# Variants of an antibody Fv against a bacterial DUF3791 protein

The starting design was an antibody Fv modelled against a largely helical, acidic surface of a bacterial DUF3791 domain-containing protein. All structures and outcomes came from computer prediction, with nothing measured in the laboratory.

Target sequence: MIHCAEKEMDFCIFLIHKLAESWGKSTPEAYKIISDSNILDEYIIPCFDTLHTLGAEYLVEDVTEFVREKGVAL

Starting design: VH: EVQLVQSGAEVKKPGESLKISCKGSGYTSYSRWIGWVRQMPGKGLEWMGYIYLSSGKTRYSEKFKVQVTISADKSISTAYLQWSSLKASDTAMYYCARWNYGPNVPRLFFVWGQGTLVTVSS VL: DIVMTQTPLSLSVTPGQPASISCRSSQSLLEDNGRTFLHWYLQKPGQSPQLLIYEVSNRASGVPDRFSGSGSGTDFTLKISRVEAEDVGVYYCMQTLEPPYTFGQGTKVEIK

Structure prediction before any mutation:
């Protein structure tokens, strides 16, 4: 239980930093965007098993497109 | 239960055009990218490129970017692979694939379509 | 594009004997978070490819423990401790570090 939560947390932190870097925003700003859009809770965390096997370049593209699909300006 | 269903086998002559399809079904609401993979007879697998269904944004492997066109129709969850003028060297099996993910989905990288065999012969 | 090179390209194995397949990438598949994006697939005759091993050494769900993966950086190995008839097919290494994703040439495994 704790070990699964730890790996998921580490992955989310890594991805948030990569998103922030790509978007030219702070990490708190990137977190707020994916949290408020429900992408973090409804996509990133539930799909950890598959997403963590993909490199950051793809993941950043994927989440960025999803955020835009939700109508969020970056 | 994500499924990808491809259009049927094609037998064509050199110089003809062709458009094959890949339709997502099931709870594929998270189907964002669909990719195409070529397998020539007796050869290995090659990613050709992929498309984001919502925006139509594409990313091609350098080898394929002038040989084929990847497109989509979001309204029917369908991606397409298209040739304007087929060559005998286009004879291959073509798979569509996408990431197998979603709530409670088993860990698998791809959901694969069943394949579309394209035969181009004079 | 990252080039993936497999050896051997063909392997004929007596049932019950081990098999070993090597894969080399043209650049490191390690990302700065410590993860390595090298995976192994099996394409059985007449079927679509199926995942065997992800991130070098982790077996996918339902994959027997006779399959194991190892390696780091640019050099990776898939081992089958005792080959069975159901293991015939073509084995591919694949990288997902960066698009375009690329496969090795494939290693055809047959029973002799």
């Amino acid at each position: 239980m704790i070990h699964c939560a730890e790996k998921e947390m580490d992955f989310c932190i890594f991805l948030i930093h990569k998103l922030a870097e790509s978007w030219g925003k702070s990490t708190p700003e990137a977190y707020k965007i994916i949290s408020d859009s429900n992408i973090l809770d409804e996509y990133i965390i539930p799909c950890f098993d598959t997403l963590h096997t993909l490199g950051a370049e793809y993941l950043v593209e994927d989440v960025t497109e999803f955020v835009r699909e939700k109508g969020v300006a970056l | 239960e994500v499924q990808l269903v491809q259009s049927g086998a094609e037998v064509k002559k050199p110089g003809e055009s062709l458009k094959i399809s890949c339709k997502g079904s099931g709870y594929t609401s998270y189907s964002r990218w669909i990719g195409w993979v070529r397998q020539m007879p007796g050869k290995g697998l090659e990613w050709m490129g992929y498309i984001y269904l919502s925006s139509g944004k594409t990313r091609y492997s350098e080898k394929f970017k002038v040989q084929v066109t990847i497109s989509a129709d979001k309204s029917i969850s369908t991606a397409y692979l298209q040739w304007s003028s087929l060559k005998a060297s286009d004879t291959a099996m073509y798979y569509c694939a996408r990431w197998n993910y979603g709530p409670n989905v088993p860990r698998l990288f791809f959901v694969w379509g069943q394949g579309t065999l394209v035969t181009v012969s004079s | 594009d990252i080039v993936m090179t497999q050896t051997p390209l063909s392997l004929s194995v007596t049932p019950g004997q081990p098999a070993s397949i090597s894969c080399r990438s043209s650049q490191s598949l390690l990302e700065d978070n410590g993860r390595t994006f090298l995976h192994w697939y099996l394409q059985k005759p007449g079927q679509s490819p199926q995942l065997l091993i992800y991130e070098v050494s982790n077996r996918a769900s339902g994959v027997p423990d006779r399959f194991s993966g190892s390696g780091s950086g640019t050099d990776f190995t898939l081992k089958i401790s005792r080959v069975e008839a159901e293991d015939v097919g073509v084995y591919y290494c694949m990288q997902t570090l960066e698009p375009p994703y690329t496969f090795g040439q494939g290693t055809k495994v047959e029973i002799k």

Residues are numbered sequentially along each chain. The heavy-chain CDR-H3 loop lay over target Tyr43, Cys47, Thr50 and Leu54, while heavy-chain Arg59 formed salt bridges with target Glu57 and Glu61. The light-chain CDR-L1 loop covered target Phe14 and the stretch from His52 to Ala56, and both chains met at target Tyr58. Each step was compared with the reference, the best design up to that point.

## 1. Heavy-chain W33G

Heavy-chain Trp33, in CDR-H1, rested against target Tyr58. Changing it to glycine was predicted to diminish binding greatly, and the change was dropped. The variant could not be placed reliably on the target, but removing the indole probably left a gap.

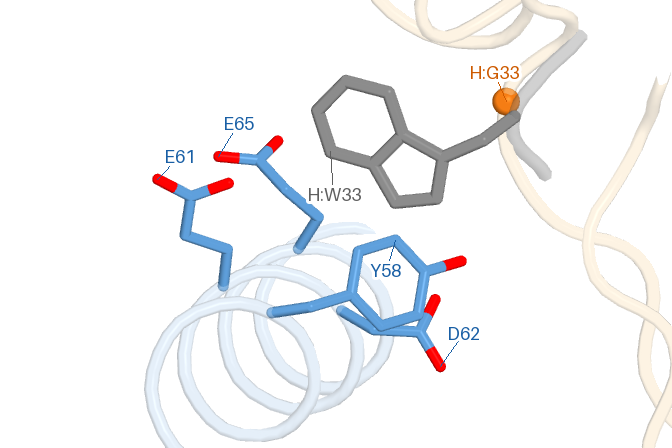
Heavy-chain W33G overlaid on the reference pose, with the old residue gray, the new one orange, and target Tyr58, Glu61, Asp62 and Glu65 blue. Here and below, any dashes link polar atoms that lie close in one sampled model; a bond that most other predictions lack is treated as absent in the text.

## 2. Light-chain N33M

Light-chain Asn33, which lay against target Phe14, was replaced by methionine. Predicted affinity decreased sharply, so asparagine stayed. No dependable complex emerged; the longer side chain may have fitted poorly or cost CDR-L1 a polar group that supported its shape.

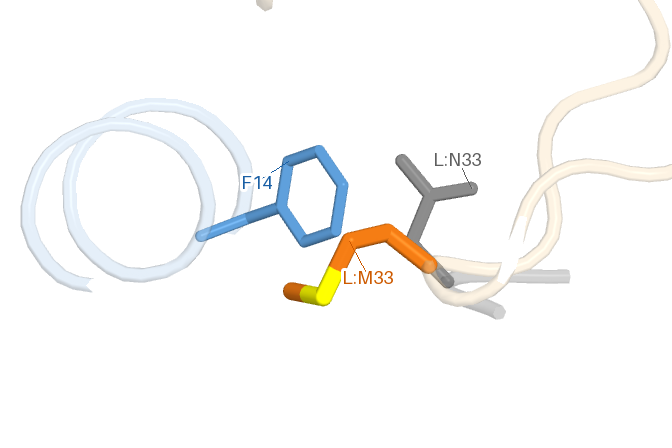
Light-chain N33M overlaid on the reference pose beside target Phe14.

## 3. Heavy-chain W33Y

Tyrosine took the place of heavy-chain Trp33, a partner of target Tyr58. The calculation disfavored the change, and tryptophan was retained. The binding geometry was uncertain, although the milder penalty than with glycine suggested that a smaller ring partly substituted for the indole.

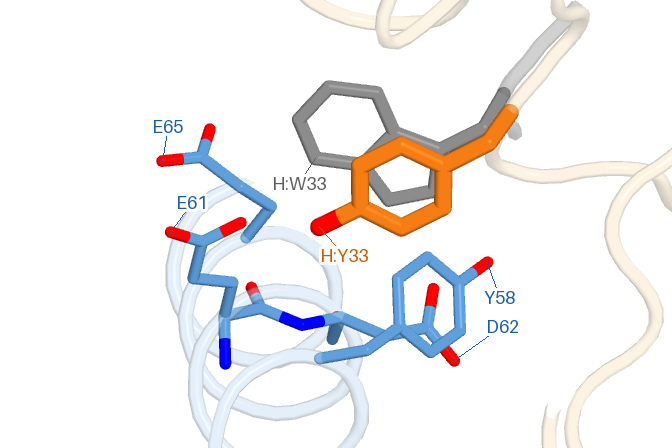
Heavy-chain W33Y overlaid on the reference pose near target Tyr58, Glu61, Asp62 and Glu65.

## 4. Light-chain Y101L

Light-chain Tyr101, a CDR-L3 residue touching target Tyr58, became leucine. Computed binding went down steeply, leaving the reference unchanged. Without a trustworthy pose the cause remained unclear, though leucine's branched shape may have suited this site poorly.

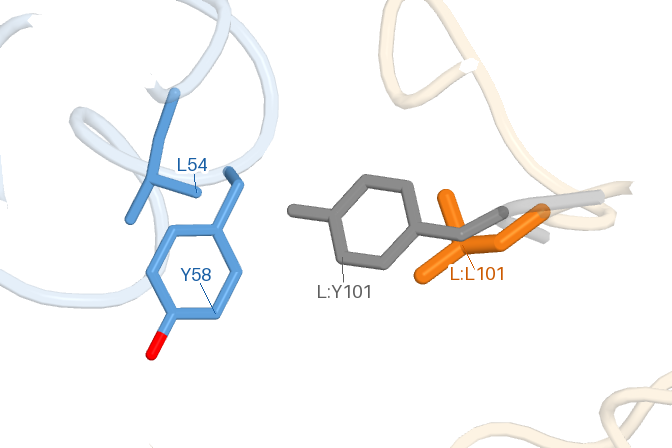
Light-chain Y101L overlaid on the reference pose near target Leu54 and Tyr58.

## 5. Light-chain R35Y

Light-chain Arg35, in CDR-L1, leaned on target His52 and hydrogen-bonded to its backbone. A change to tyrosine was predicted to boost binding and entered the reference.

Tyrosine kept the packing without the hydrogen bond. Elsewhere, heavy-chain Ser54 gained a hydrogen bond to target Glu69, and heavy-chain Lys57 reached target Glu65. A flat ring may have matched the histidine better and let the Fv settle more closely.

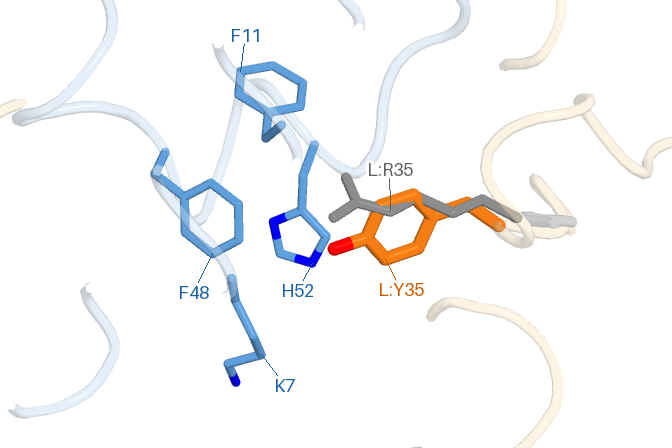
Light-chain R35Y with target Lys7, Phe11, Phe48 and His52.

## 6. Heavy-chain S55N

Heavy-chain Ser55, in CDR-H2, only grazed target Glu65. With asparagine in its place, predicted affinity was essentially unchanged, and serine was kept. Asparagine formed a hydrogen bond to that glutamate, but such a bond may merely have replaced interactions with water.

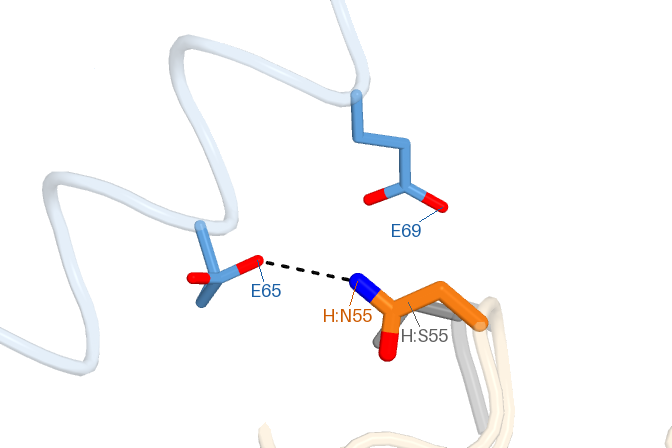
Heavy-chain S55N beside target Glu65 and Glu69.

## 7. Light-chain Y101P

Light-chain Tyr101, by now in only marginal contact with target Leu54 and Tyr58, was changed to proline. Computed binding went up, and the change was carried forward.

Proline sat against target Tyr58, which also gained a hydrogen bond with the backbone of light-chain Glu98. Heavy-chain Trp33 lost its contacts with that tyrosine, and heavy-chain Arg32 left target Tyr43. Proline's constrained backbone possibly shaped CDR-L3 in a way that leucine could not.

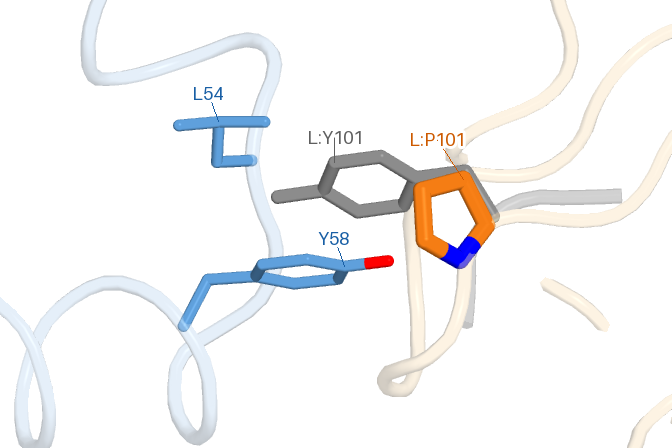
Light-chain Y101P with target Leu54 and Tyr58.

## 8. Heavy-chain R32L

Heavy-chain Arg32, in CDR-H1, lay along target Asp62 and Phe66. Leucine here was expected to reduce affinity and was not adopted. It touched both residues and target Glu65, while heavy-chain Tyr30 and Tyr52 gained contacts with target Cys47 and Asp62, respectively. Losing a positive charge among acidic side chains probably outweighed these additions.

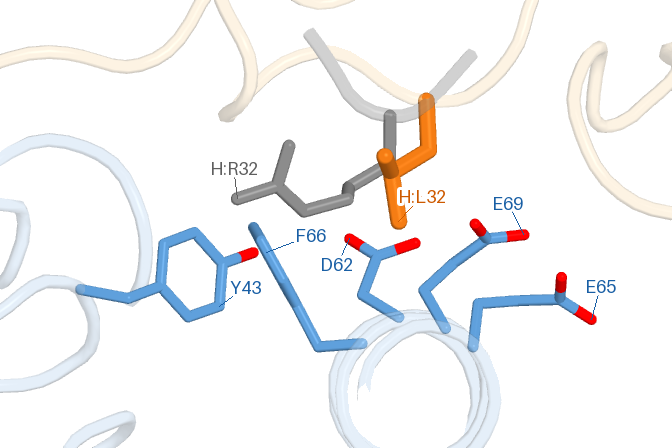
Heavy-chain R32L among target Tyr43, Asp62, Glu65, Phe66 and Glu69.

## 9. Heavy-chain Y101G

Heavy-chain Tyr101, which met target Tyr43 from CDR-H3, became glycine. Computed binding held about level, and the reference stood. Glycine merely brushed target Cys47 and Thr50. Heavy-chain Arg32 regained target Tyr43, while light-chain Glu55 lost its packing with target Thr53. The ring apparently had offered little net benefit.

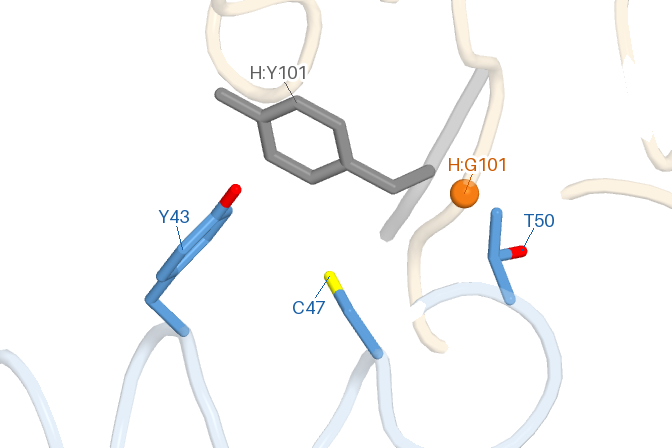
Heavy-chain Y101G near target Tyr43, Cys47 and Thr50.

## 10. Light-chain P99R

Light-chain Pro99, in CDR-L3, rested on target Glu57 and Tyr58. On changing it to arginine, predicted affinity decreased, so proline remained.

Arginine kept both contacts and formed salt bridges with target Glu57 and Glu61. However, heavy-chain Arg59 lost its bridge to target Glu57, and heavy-chain Lys57 came close to the like-charged target Arg68. The added arginine likely competed for acids that already had a partner.

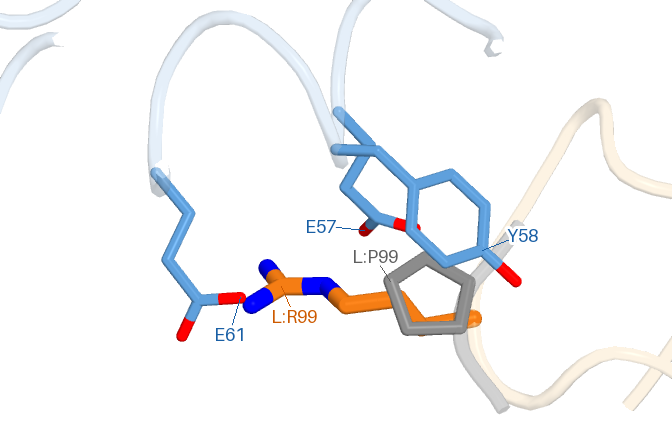
Light-chain P99R with target Glu57, Tyr58 and Glu61.

## 11. Light-chain E31F

Light-chain Glu31, in CDR-L1, contacted target Phe14, Gly55 and Ala56 and hydrogen-bonded to the alanine's backbone. Phenylalanine in its place was strongly disfavored by the calculation and was discarded.

The ring still touched target Phe14 and Ala56, but the glycine contact and hydrogen bond disappeared. Heavy-chain Tyr50 and light-chain Glu55 also lost packing with target Glu61 and Thr53, respectively. The carboxylate had probably capped the start of a target helix, which a nonpolar ring cannot do.

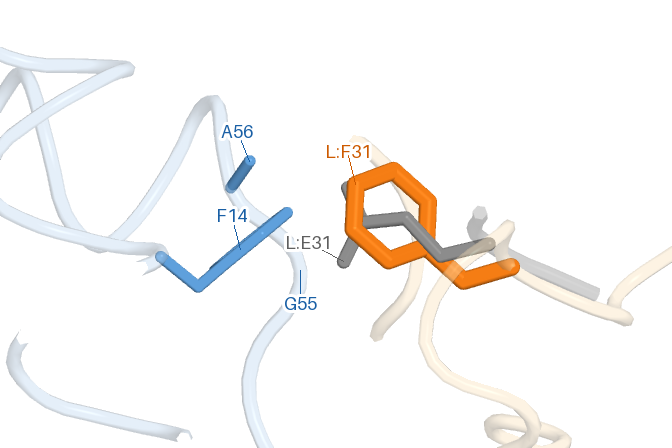
Light-chain E31F beside target Phe14, Gly55 and Ala56.

## 12. Heavy-chain Y101V

Valine replaced heavy-chain Tyr101, whose ring lay against target Tyr43. The change was expected to enhance affinity and joined the reference.

Valine contacted target Tyr43, Cys47 and Leu51. Heavy-chain Tyr30 also reached that cysteine, and the backbone of heavy-chain Gly102 hydrogen-bonded to target Thr50. A compact hydrophobic group seemingly filled a recess that tyrosine fitted poorly and glycine left empty.

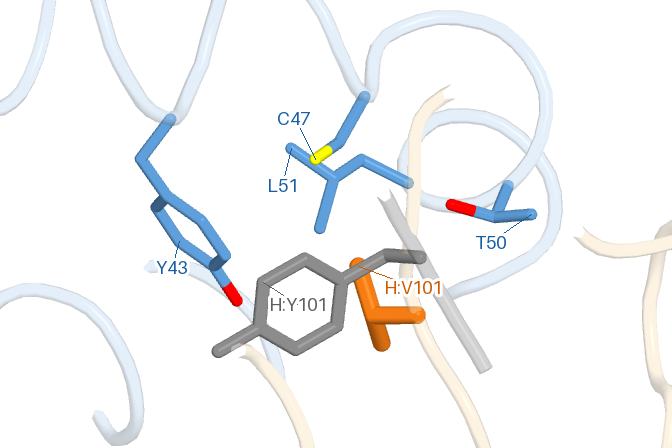
Heavy-chain Y101V with target Tyr43, Cys47, Thr50 and Leu51.

## 13. Heavy-chain P103M

Heavy-chain Pro103, in CDR-H3, sat against target Pro46. Methionine at this position was predicted to diminish binding and was set aside. It preserved that contact, but the hydrogen bond between heavy-chain Gly102 and target Thr50 was lost, suggesting that proline had held the neighbouring backbone in position.

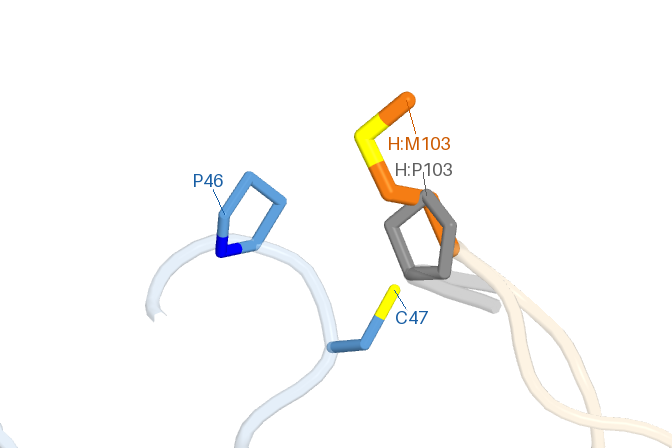
Heavy-chain P103M near target Pro46 and Cys47.

## 14. Light-chain E98T

Light-chain Glu98 lay near the similarly charged target Glu57, with its backbone hydrogen-bonded to target Tyr58. The calculation was roughly indifferent to threonine here, and glutamate stayed. Threonine removed the like-charge pairing and kept the backbone bond, so the repulsion had probably been weak.

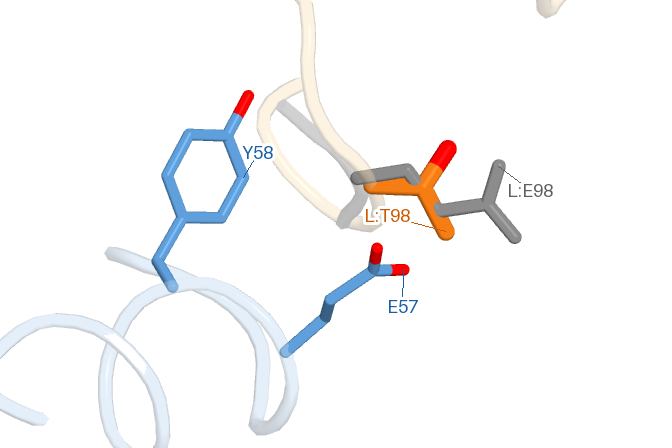
Light-chain E98T beside target Glu57 and Tyr58.

## 15. Heavy-chain R107P

Heavy-chain Arg107, in CDR-H3, touched target Asp49 and Thr53, forming a salt bridge with the aspartate and a hydrogen bond to its backbone. When it became proline, predicted affinity increased, and this variant became the reference.

Proline only skimmed target Asp49, Thr50 and Thr53, but the backbone of heavy-chain Leu108 gained a hydrogen bond to target Thr53. Heavy-chain Arg32 and Ser54 also settled against target Tyr43 and Glu69, respectively. A better loop shape may have more than repaid the lost salt bridge.

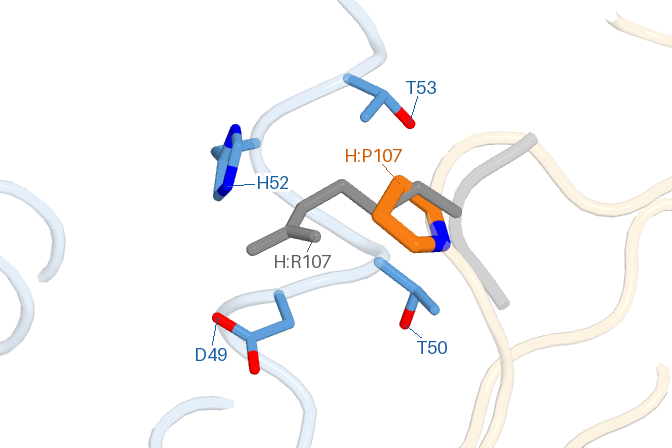
Heavy-chain R107P with target Asp49, Thr50, His52 and Thr53.

## 16. Light-chain P99F

Light-chain Pro99, adjoining target Glu57 and Tyr58, was changed to phenylalanine. Computed binding scarcely moved, and proline was retained. The new residue made backbone hydrogen bonds to both and pressed against target Tyr58, while heavy-chain Trp33 lost its packing there. Gain and loss plausibly cancelled.

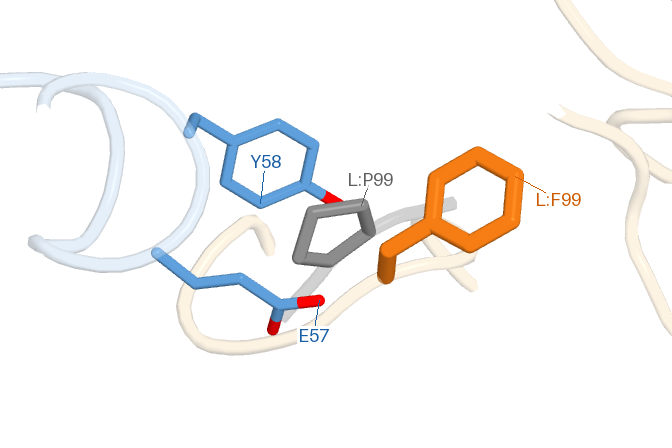
Light-chain P99F beside target Glu57 and Tyr58.

## The final design and what the target wants

The best design came from step 15 and combined light-chain R35Y and Y101P with heavy-chain Y101V and R107P. Its interface was predicted with confidence, and the calculation favored it over the start by a wide margin.

Final design: VH: EVQLVQSGAEVKKPGESLKISCKGSGYTSYSRWIGWVRQMPGKGLEWMGYIYLSSGKTRYSEKFKVQVTISADKSISTAYLQWSSLKASDTAMYYCARWNVGPNVPPLFFVWGQGTLVTVSS VL: DIVMTQTPLSLSVTPGQPASISCRSSQSLLEDNGYTFLHWYLQKPGQSPQLLIYEVSNRASGVPDRFSGSGSGTDFTLKISRVEAEDVGVYYCMQTLEPPPTFGQGTKVEIK

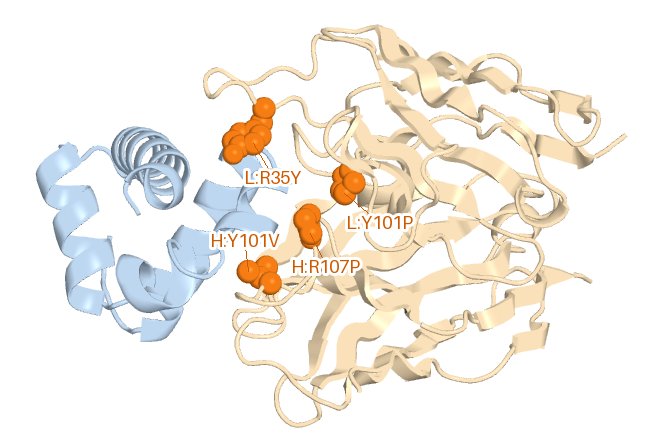
The final complex, with the target pale blue, the binder pale orange and side chains that differ from the start as orange spheres.

The predictions favored a binder that enclosed target Tyr58, using heavy-chain Trp33 and light-chain Pro99 and Pro101. Nearby, heavy-chain Trp99 and light-chain Phe37 and Thr96 covered target Leu54, although these were never varied. Beside target Phe14, polar light-chain Glu31 and Asn33 were strongly preferred to the hydrophobic replacements tried, with the glutamate bonding to the target backbone.

Elsewhere, the calculation favored an aromatic ring at light-chain position 35 against target His52, a compact hydrophobic side chain at heavy-chain position 101 against target Tyr43, Cys47 and Leu51, and a positive charge at heavy-chain position 32 near target Asp62 and Glu69. Proline was preferred at heavy-chain positions 103 and 107, probably for loop shape.

The predictions argued against shrinking heavy-chain Trp33, placing leucine at light-chain position 101, or adding an arginine beside acids already paired with heavy-chain Arg59. Extra hydrogen bonds or salt bridges alone were no guarantee of higher predicted affinity.